Designing a minibinder against 2-hydroxychromene-2-carboxylate isomerase

Target: MLDFYFDFFSPYGYFGSTRIEALAARHGRQVRWHAFHMRSVMKDVLGMTQALTALPLKGDYIRKDIRRVARWLDVPYAPGDTAAFANVAADRAFWLIHDVDAEAAKRFAVEVFRRHHALGDSPRDAQALMDIAVATQADVVDLPTLLQGQACKDRLRAATEAAMAAGVWGAPTFVADGEVFWGVDRMPMLDNWLERGGW

Starting binder: GKLPLQSPKDFIQQVKDNKDDNKKLVKIIVDYYLQLQSNGVPLSEELVDYFWAVEEHGNAIPLTDDALKRGIDLVKDNFK

Backbone model:
Amino acid sequence: MLDFYFDFFSPYGYFGSTRIEALAARHGRQVRWHAFHMRSVMKDVLGMTQALTALPLKGDYIRKDIRRVARWLDVPYAPGDTAAFANVAADRAFWLIHDVDAEAAKRFAVEVFRRHHALGDSPRDAQALMDIAVATQADVVDLPTLLQGQACKDRLRAATEAAMAAGVWGAPTFVADGEVFWGVDRMPMLDNWLERGGW
Amino acid sequence: GKLPLQSPKDFIQQVKDNKDDNKKLVKIIVDYYLQLQSNGVPLSEELVDYFWAVEEHGNAIPLTDDALKRGIDLVKDNFK
Repeated sequence: MLDFYFDFFSPYGYFGSTRIEALAARHGRQVRWHAFHMRSVMKDVLGMTQALTALPLKGDYIRKDIRRVARWLDVPYAPGDTAAFANVAADRAFWLIHDVDAEAAKRFAVEVFRRHHALGDSPRDAQALMDIAVATQADVVDLPTLLQGQACKDRLRAATEAAMAAGVWGAPTFVADGEVFWGVDRMPMLDNWLERGGW
Repeated sequence: GKLPLQSPKDFIQQVKDNKDDNKKLVKIIVDYYLQLQSNGVPLSEELVDYFWAVEEHGNAIPLTDDALKRGIDLVKDNFK
């Protein structure tokens, strides 16, 4: 079993999502997918007061590196307007679907990632997320009403706390046999770790 | 130290008055976030996420009308 921790806004999370299932399958492993609210972690645990892409010098590097990783992996990258993207609602919707059918939640997550990062067609509200849930055959009733409730907010908060308890502080993160690998650029190292049984 | 805190109404008016100047819009929105934080104002997860998205991307990809409407609505909801 491998654990994949992501937040939908992250382009690196999107890149990881295109690779993790094939990597796991190569080693006879299944994947558990975990949405968490990375900006809560950045703000409340890491004490960050600025987004990484807003930092001098480092922000310029990250913007270039995102596009370089997309070319390296040969994945489409034409992102939508992130300020219009209903990211937190999408994280909550993931858990509402997951708690009924974890495989349906993976299909939902792949489509949310694709619409925002590959097509520039960001889901902007609860209805757009419901349309994606229907298109990916998730068995969820009245997602817009559920997203207004407290239960889905508490569920994402609990998932975020569980991610931190597992050693997750950034997205994407992959956990294998208690070993934490942060970042898409660590996936070749994770692959080798599983091949060799750790080192 | 606390930064002077403008009202939600004044913030919304600044956004509306500057729709055609993206660099100024980004600064107005990010500065408002700093004011809110400095004064310990409780913010919803959605509103925090919005402010960070503007800071991350707003200077690279101009804010759309939908993004401005979303920000205005989130601020209104936070201060109901």

Every structure and every effect on binding described here comes from computer prediction, not from laboratory measurement.

Q: Is V48K+N59G+T64S a favourable change? In the starting binder, Val48 grazes target Lys43, Asn59 makes no lasting contact, and loop residue Thr64 hydrogen-bonds to target Asp81.

A: It is predicted to be neutral, so the starting design remains the running best. Ser64 keeps a hydroxyl and the bonds to Asp81. Lys48 brings a like charge near target Lys43, while binder His57 gains a hydrogen bond to Asp81 and binder Glu45 and Glu55 lose contacts. Gains and losses may cancel.

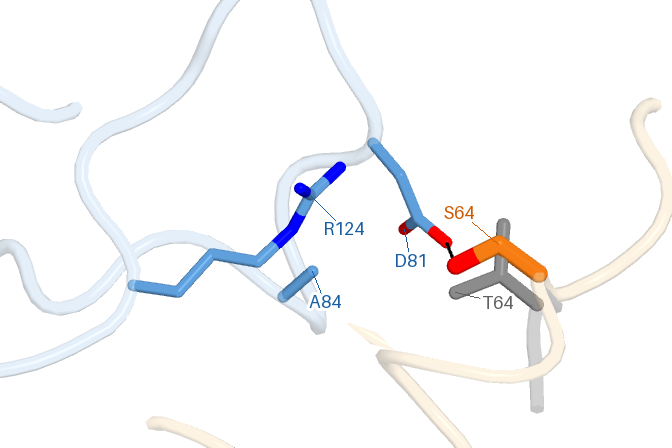
T64S beside target Asp81, Ala84 and Arg124, with the old side chain gray, the new one orange and target residues blue. Only one of the repeated predictions is pictured each time, with dashes for its possible hydrogen bonds; the description keeps to bonds found in a majority of the models.

Q: Does E45F+Y50S+E55D improve on the running best? On binder helix 3, Glu45 forms salt bridges with target Arg92 and Arg157, Tyr50 rests on target Ala83, and Glu55 hydrogen-bonds to the backbone of target Ala51.

A: No, it is a large predicted step backward. The mutant cannot be placed reliably on the target. Phenylalanine cannot form salt bridges, a plausible cost, but any of the mutations could contribute.

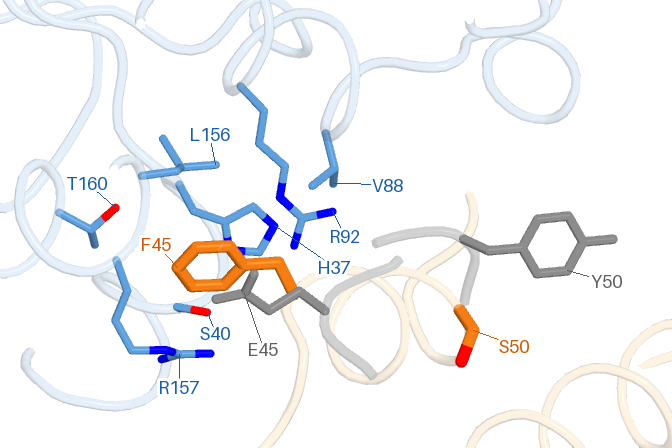
E45F+Y50S, with target residues including His37, Arg92 and Arg157.

Q: If the binder carried L34Y+E46D, would it bind more strongly? Its Leu34 has no stable target contact, while Glu46 lies against target Val88 and pairs with Arg92.

A: Yes, binding is predicted to strengthen, and both mutations are kept. Asp46 holds the same partners with a shorter side chain, and Tyr34 brushes target Thr49 and Gln50. A less flexible acid may be easier to fix in place, though neither mutation is tested alone.

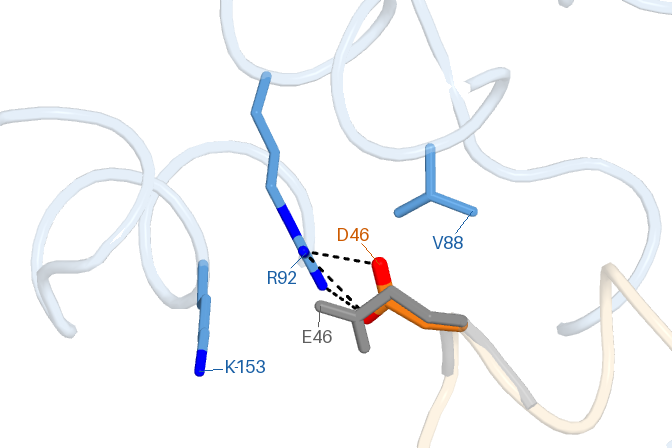
E46D, with target Val88, Arg92 and Lys153.

Q: Is A67S favourable for binding? Ala67, on binder helix 4, sits against target Ala83 and Ala84.

A: Yes, the prediction is favourable, and Ser67 joins the running best. It still fits against both alanines and adds a hydrogen bond to target Asp81. The likely benefit is a new polar contact for very little extra bulk.

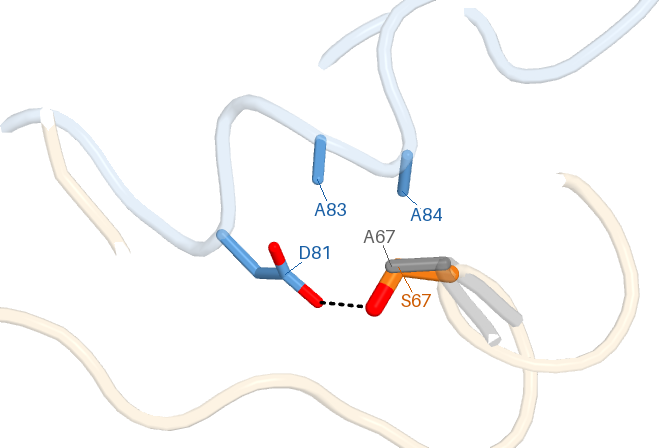
A67S, with target Asp81, Ala83 and Ala84.

Q: Is N59I an improvement? Asn59, on binder helix 3, has no regular partner on the target.

A: No, it is a predicted step backward. Ile59 finds no partner either, so the contacts do not explain the loss.

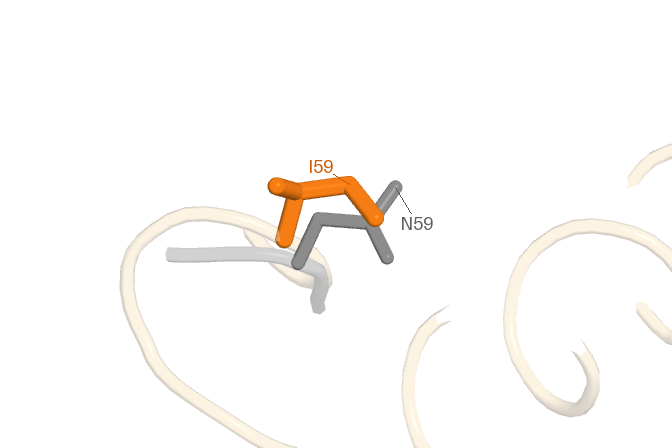
N59I, with no target residue close enough to draw.

Q: Would D46T+D49V strengthen binding? Binder Asp46 pairs with target Arg92, and binder Asp49 pairs with target Arg39 while hydrogen-bonding to His37 and Asn87.

A: No, predicted binding weakens greatly, and no dependable bound arrangement emerges. Removing acids that face arginines probably strips away important charge pairing.

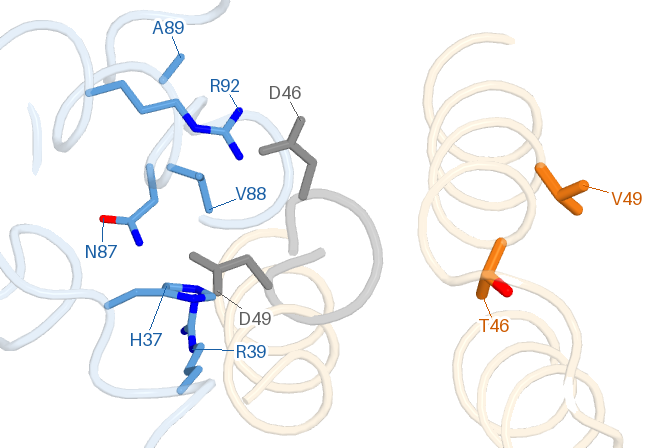
D46T+D49V laid onto the earlier design's pose, with target residues including His37, Arg39 and Arg92.

Q: Is E55L+E56D a favourable change? Binder Glu55 touches target Gln50 and Ala54 and bonds to the Ala51 backbone, while binder Glu56 forms a salt bridge with target Arg39.

A: No, it is predicted to be strongly unfavourable. Leu55 has no side-chain hydrogen bond to offer and only skims Ala54. Asp56 bonds to target Thr53 but loses Arg39. Either loss could matter.

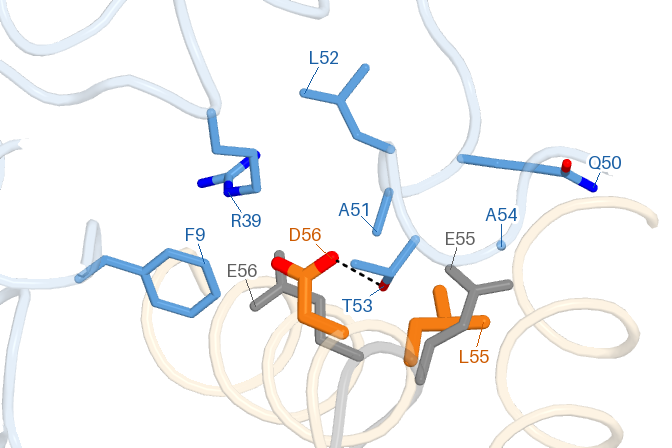
E55L+E56D, with target residues including Arg39, Ala51, Thr53 and Ala54.

Q: Does L63Y improve on the running best? Leu63, in a binder loop, lightly touches target Asp81 and Ala83.

A: No, it is a large computed setback. Tyr63 holds no lasting contact, and neighbouring Thr64 sits less snugly against Asp81. The bigger ring may unsettle the loop.

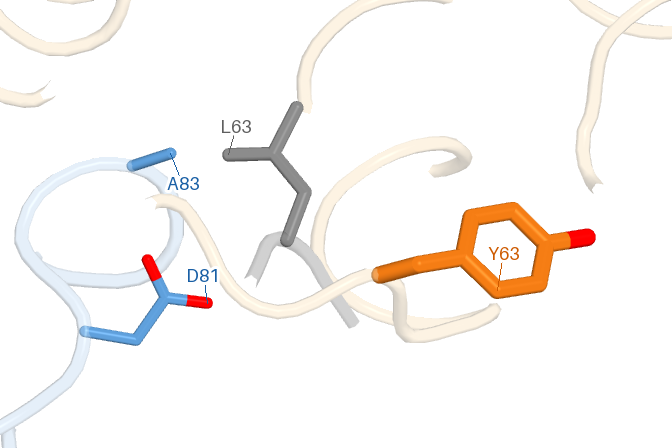
L63Y, with target Asp81 and Ala83.

Q: With K9E+K24A+N59I, would binding get stronger? None of these binder residues, on helices 1, 2 and 3, consistently touches the target.

A: No, it is expected to weaken. The replacements also stay off the target, while binder Glu55 loses touch with target Gln50. N59I is unfavourable alone and may account for the decline.

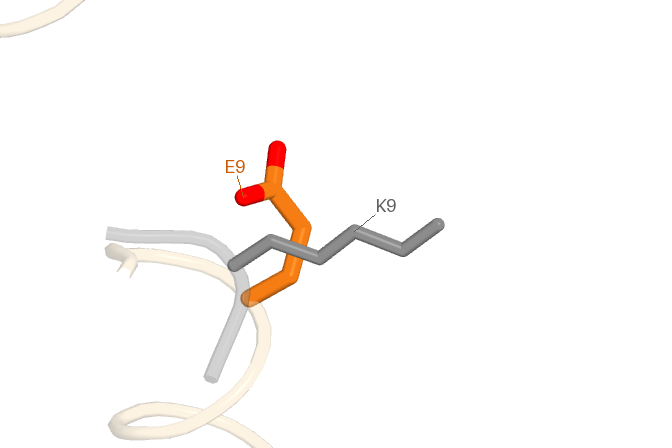
K9E, with no target residue near enough to show.

Q: Is A53T+E56D favourable? Binder Ala53 rests on target Ala83, and binder Glu56 contacts target Arg39, Ala51 and Thr53.

A: No, the prediction is unfavourable. The binder's new threonine hydrogen-bonds to Arg39, and Asp56 keeps the salt bridge while adding bonds to target Thr53. Binder His57 loses target Thr82, but the contacts do not clearly explain the result. Extra hydrogen bonds need not mean a better design.

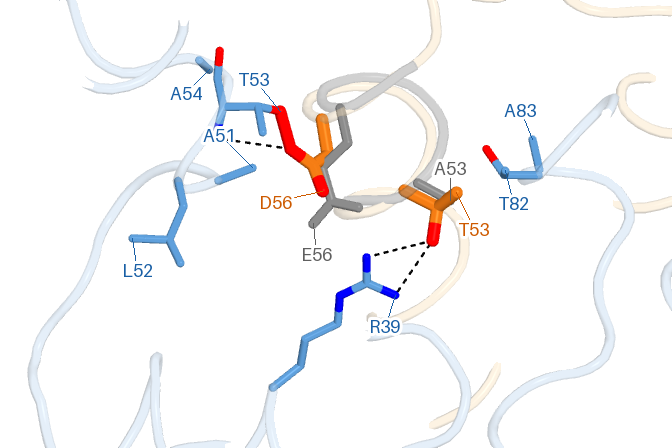
A53T+E56D, with target residues including Arg39, Thr53, Thr82 and Ala83.

Q: Is D46E+P62I an improvement? Binder Asp46 meets target Val88 and Arg92, and loop residue Pro62 grazes target Asp81.

A: No, it is modelled as a step backward. Both replacements keep those contacts, but binder Ile61 loses target Pro79 and binder Ala53 loses target Ala83. The longer acid or the loss of proline's rigidity could be responsible.

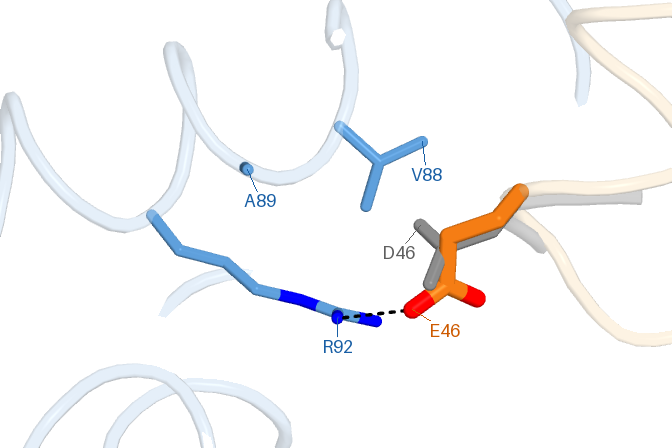
D46E, with target Val88, Ala89 and Arg92.

Q: If the binder carried S67M, would it bind more tightly? Its Ser67 bonds to target Asp81 and nestles against Ala83 and Ala84.

A: No, predicted binding is much weaker. Met67 retains only Ala83, and contacts along binder helix 3 shift. With serine ahead of both alanine and methionine, this site appears to suit a small hydrogen-bond donor.

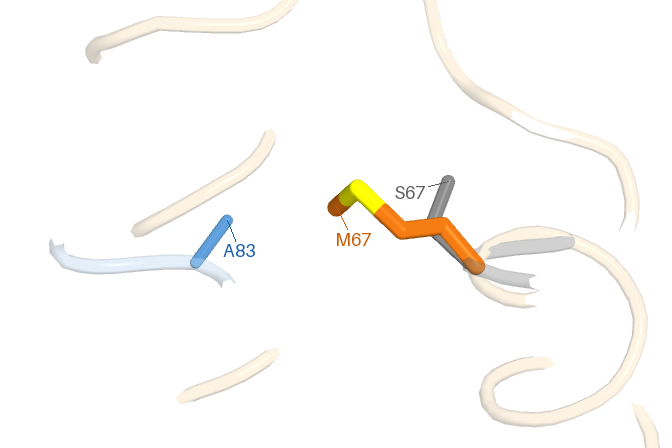
S67M beside target Ala83, with the old binder laid onto the new pose.

Q: Is Y33R+R70W a favourable change? Binder Tyr33 brushes target Lys43, and binder Arg70 lies against target Ala84 and Ala86.

A: No, it is computed to be unfavourable. Arg33 gains a hydrogen bond to the backbone of target Thr49, but Trp70 keeps only Ala86, and binder Asp66 fits less closely against target Arg124. The losses on helix 4 may outweigh the gain.

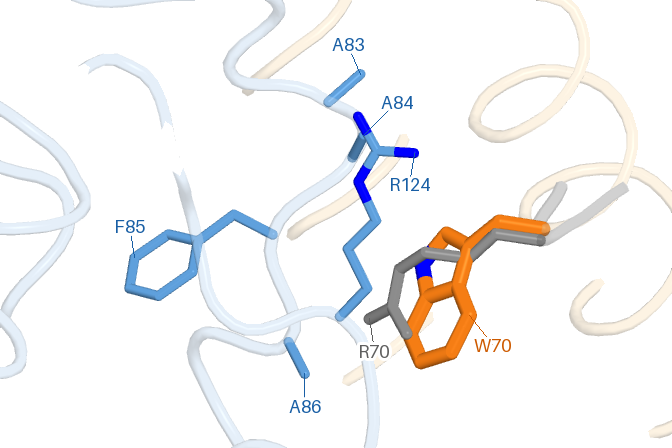
R70W, with target residues including Ala84, Ala86 and Arg124.

Q: Does E45Q+D49Q+H57T improve on the running best? Binder Glu45 pairs with target Arg92 and Arg157, Asp49 pairs with target Arg39, and His57 touches target Thr82.

A: No, it is a large predicted step backward. Both glutamines hydrogen-bond to target His37, Gln45 also bonds to Arg92, and Thr57 keeps Thr82. The salt bridges at 45 and 49 are gone, however, which suggests that neutral amides cannot stand in for charge here.

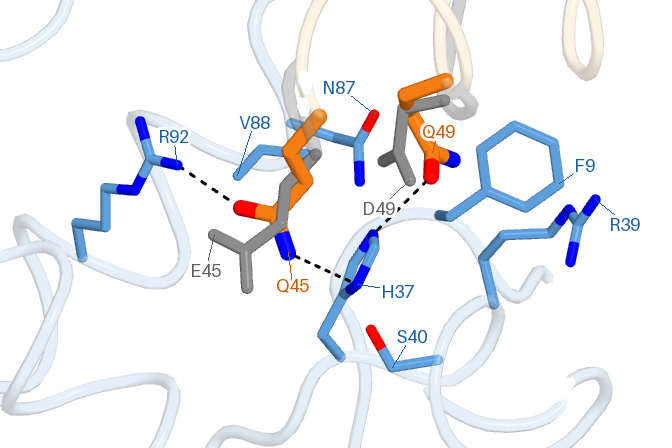
E45Q+D49Q, with target residues including His37, Arg39 and Arg92.

Q: Would D49Y+A53L+E56I strengthen binding? Binder Asp49 and Glu56 both pair with target Arg39, and Ala53 sits against target Ala83.

A: No, binding is predicted to weaken sharply, and the mutant's position on the target is uncertain. Bulky, uncharged side chains probably leave Arg39 without a countercharge and may crowd the interface.

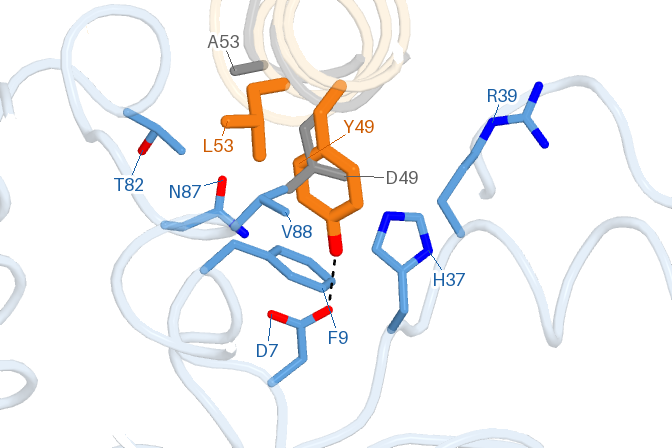
D49Y+A53L, with target residues including His37, Arg39 and Thr82.

Q: Is D46F+I61H+L63N favourable? Binder Asp46 pairs with target Arg92, Ile61 rests on target Pro79 and Gly80, and Leu63 skims target Asp81 and Ala83.

A: No, the prediction is strongly unfavourable, with no trustworthy complex to inspect. Losing the salt bridge and making the loop's hydrophobic residues polar could both hurt.

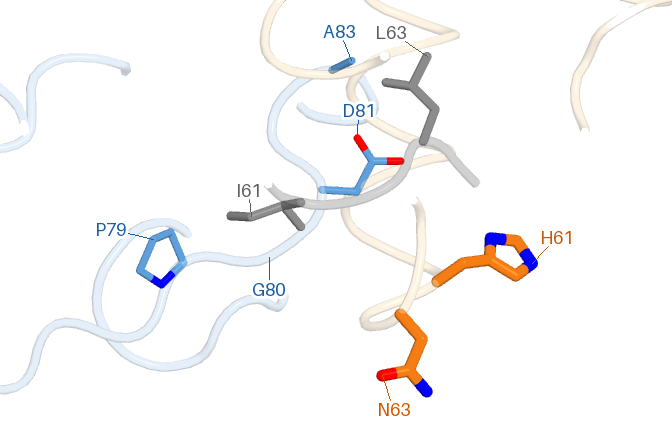
I61H+L63N laid onto the earlier design's pose, with target Pro79, Gly80, Asp81 and Ala83.

Q: Is E45D+D46E+P62K an improvement? Binder Glu45 pairs with target Arg92 and Arg157, Asp46 shares Arg92, and Pro62 just reaches target Asp81.

A: No, it is predicted to be roughly equal, so the running best stands. The swapped acids preserve their salt bridges, and Lys62 remains marginal. Charge seems to matter more than exact length at 45 and 46.

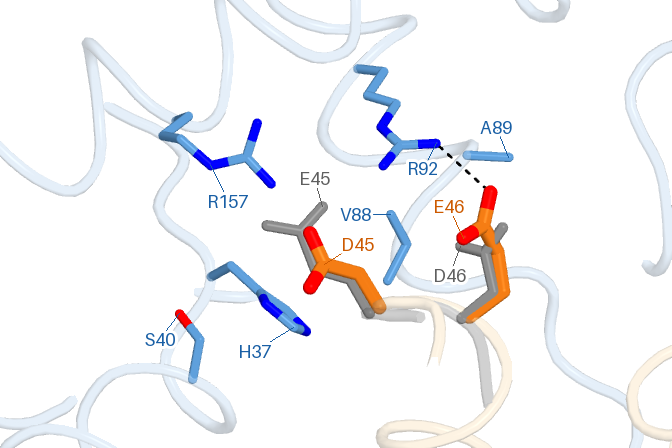
E45D+D46E, with target residues including Val88, Arg92 and Arg157.

Q: If the binder carried K24A+Y34K+G40K, would binding get stronger? Its Tyr34 brushes target Thr49 and Gln50, while its Lys24 and Gly40 make no lasting contact.

A: Yes, predicted binding strengthens, and all three mutations are kept. None of the new residues steadily touches the target, so contacts do not explain the gain. An effect on the binder's own fold or surface charge is possible.

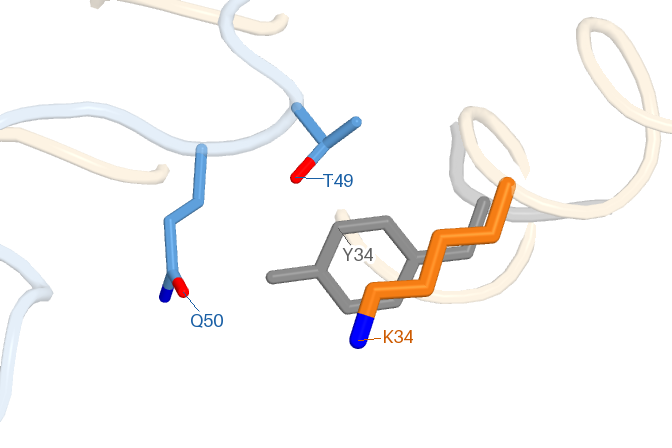
Y34K, with target Thr49 and Gln50.

The best design overall carries K24A+L34K+G40K+E46D+A67S and is predicted to bind far better than the start, with a confidently modelled interface.

Final binder: GKLPLQSPKDFIQQVKDNKDDNKALVKIIVDYYKQLQSNKVPLSEDLVDYFWAVEEHGNAIPLTDDSLKRGIDLVKDNFK

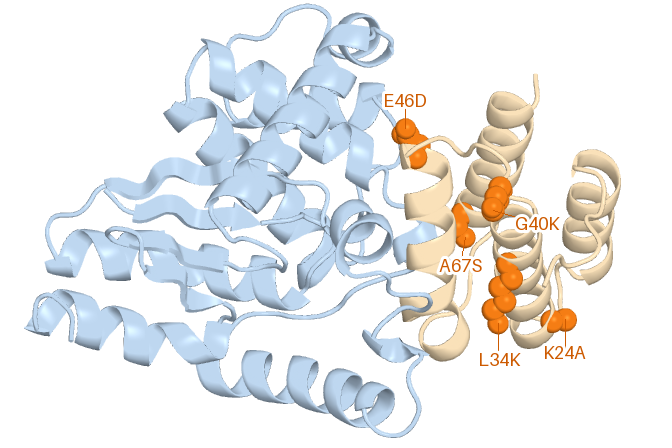
The final complex, with the target pale blue, the binder pale orange and side chains that differ from the start as orange spheres.

The predictions favour a binder whose helix 3 presents acids to the target's arginines: positions 45 and 46 toward Arg92, 45 also toward Arg157, and Asp49 and Glu56 toward Arg39. On the same helix, Glu55 bonds to the backbone of target Ala51, and small Ala53 fits against target Ala83. Binder Trp52 spreads across target Arg39, Met42, Met48 and their neighbours, although no mutant tests it.

Beyond that helix, the predictions favour hydrophobic Ile61 and Leu63 in the binder loop, small hydroxyl side chains at 64 and 67 for target Asp81, and keeping Asp66 and Arg70 against target Arg124 and Ala84 respectively. Ser67 is the one gain traced to a single mutation. Single mutants argue against methionine at 67, tyrosine at 63 and isoleucine at 59, while combined mutants argue against removing the interface acids or shortening Glu56. Positions away from the interface can also move predicted binding in either direction.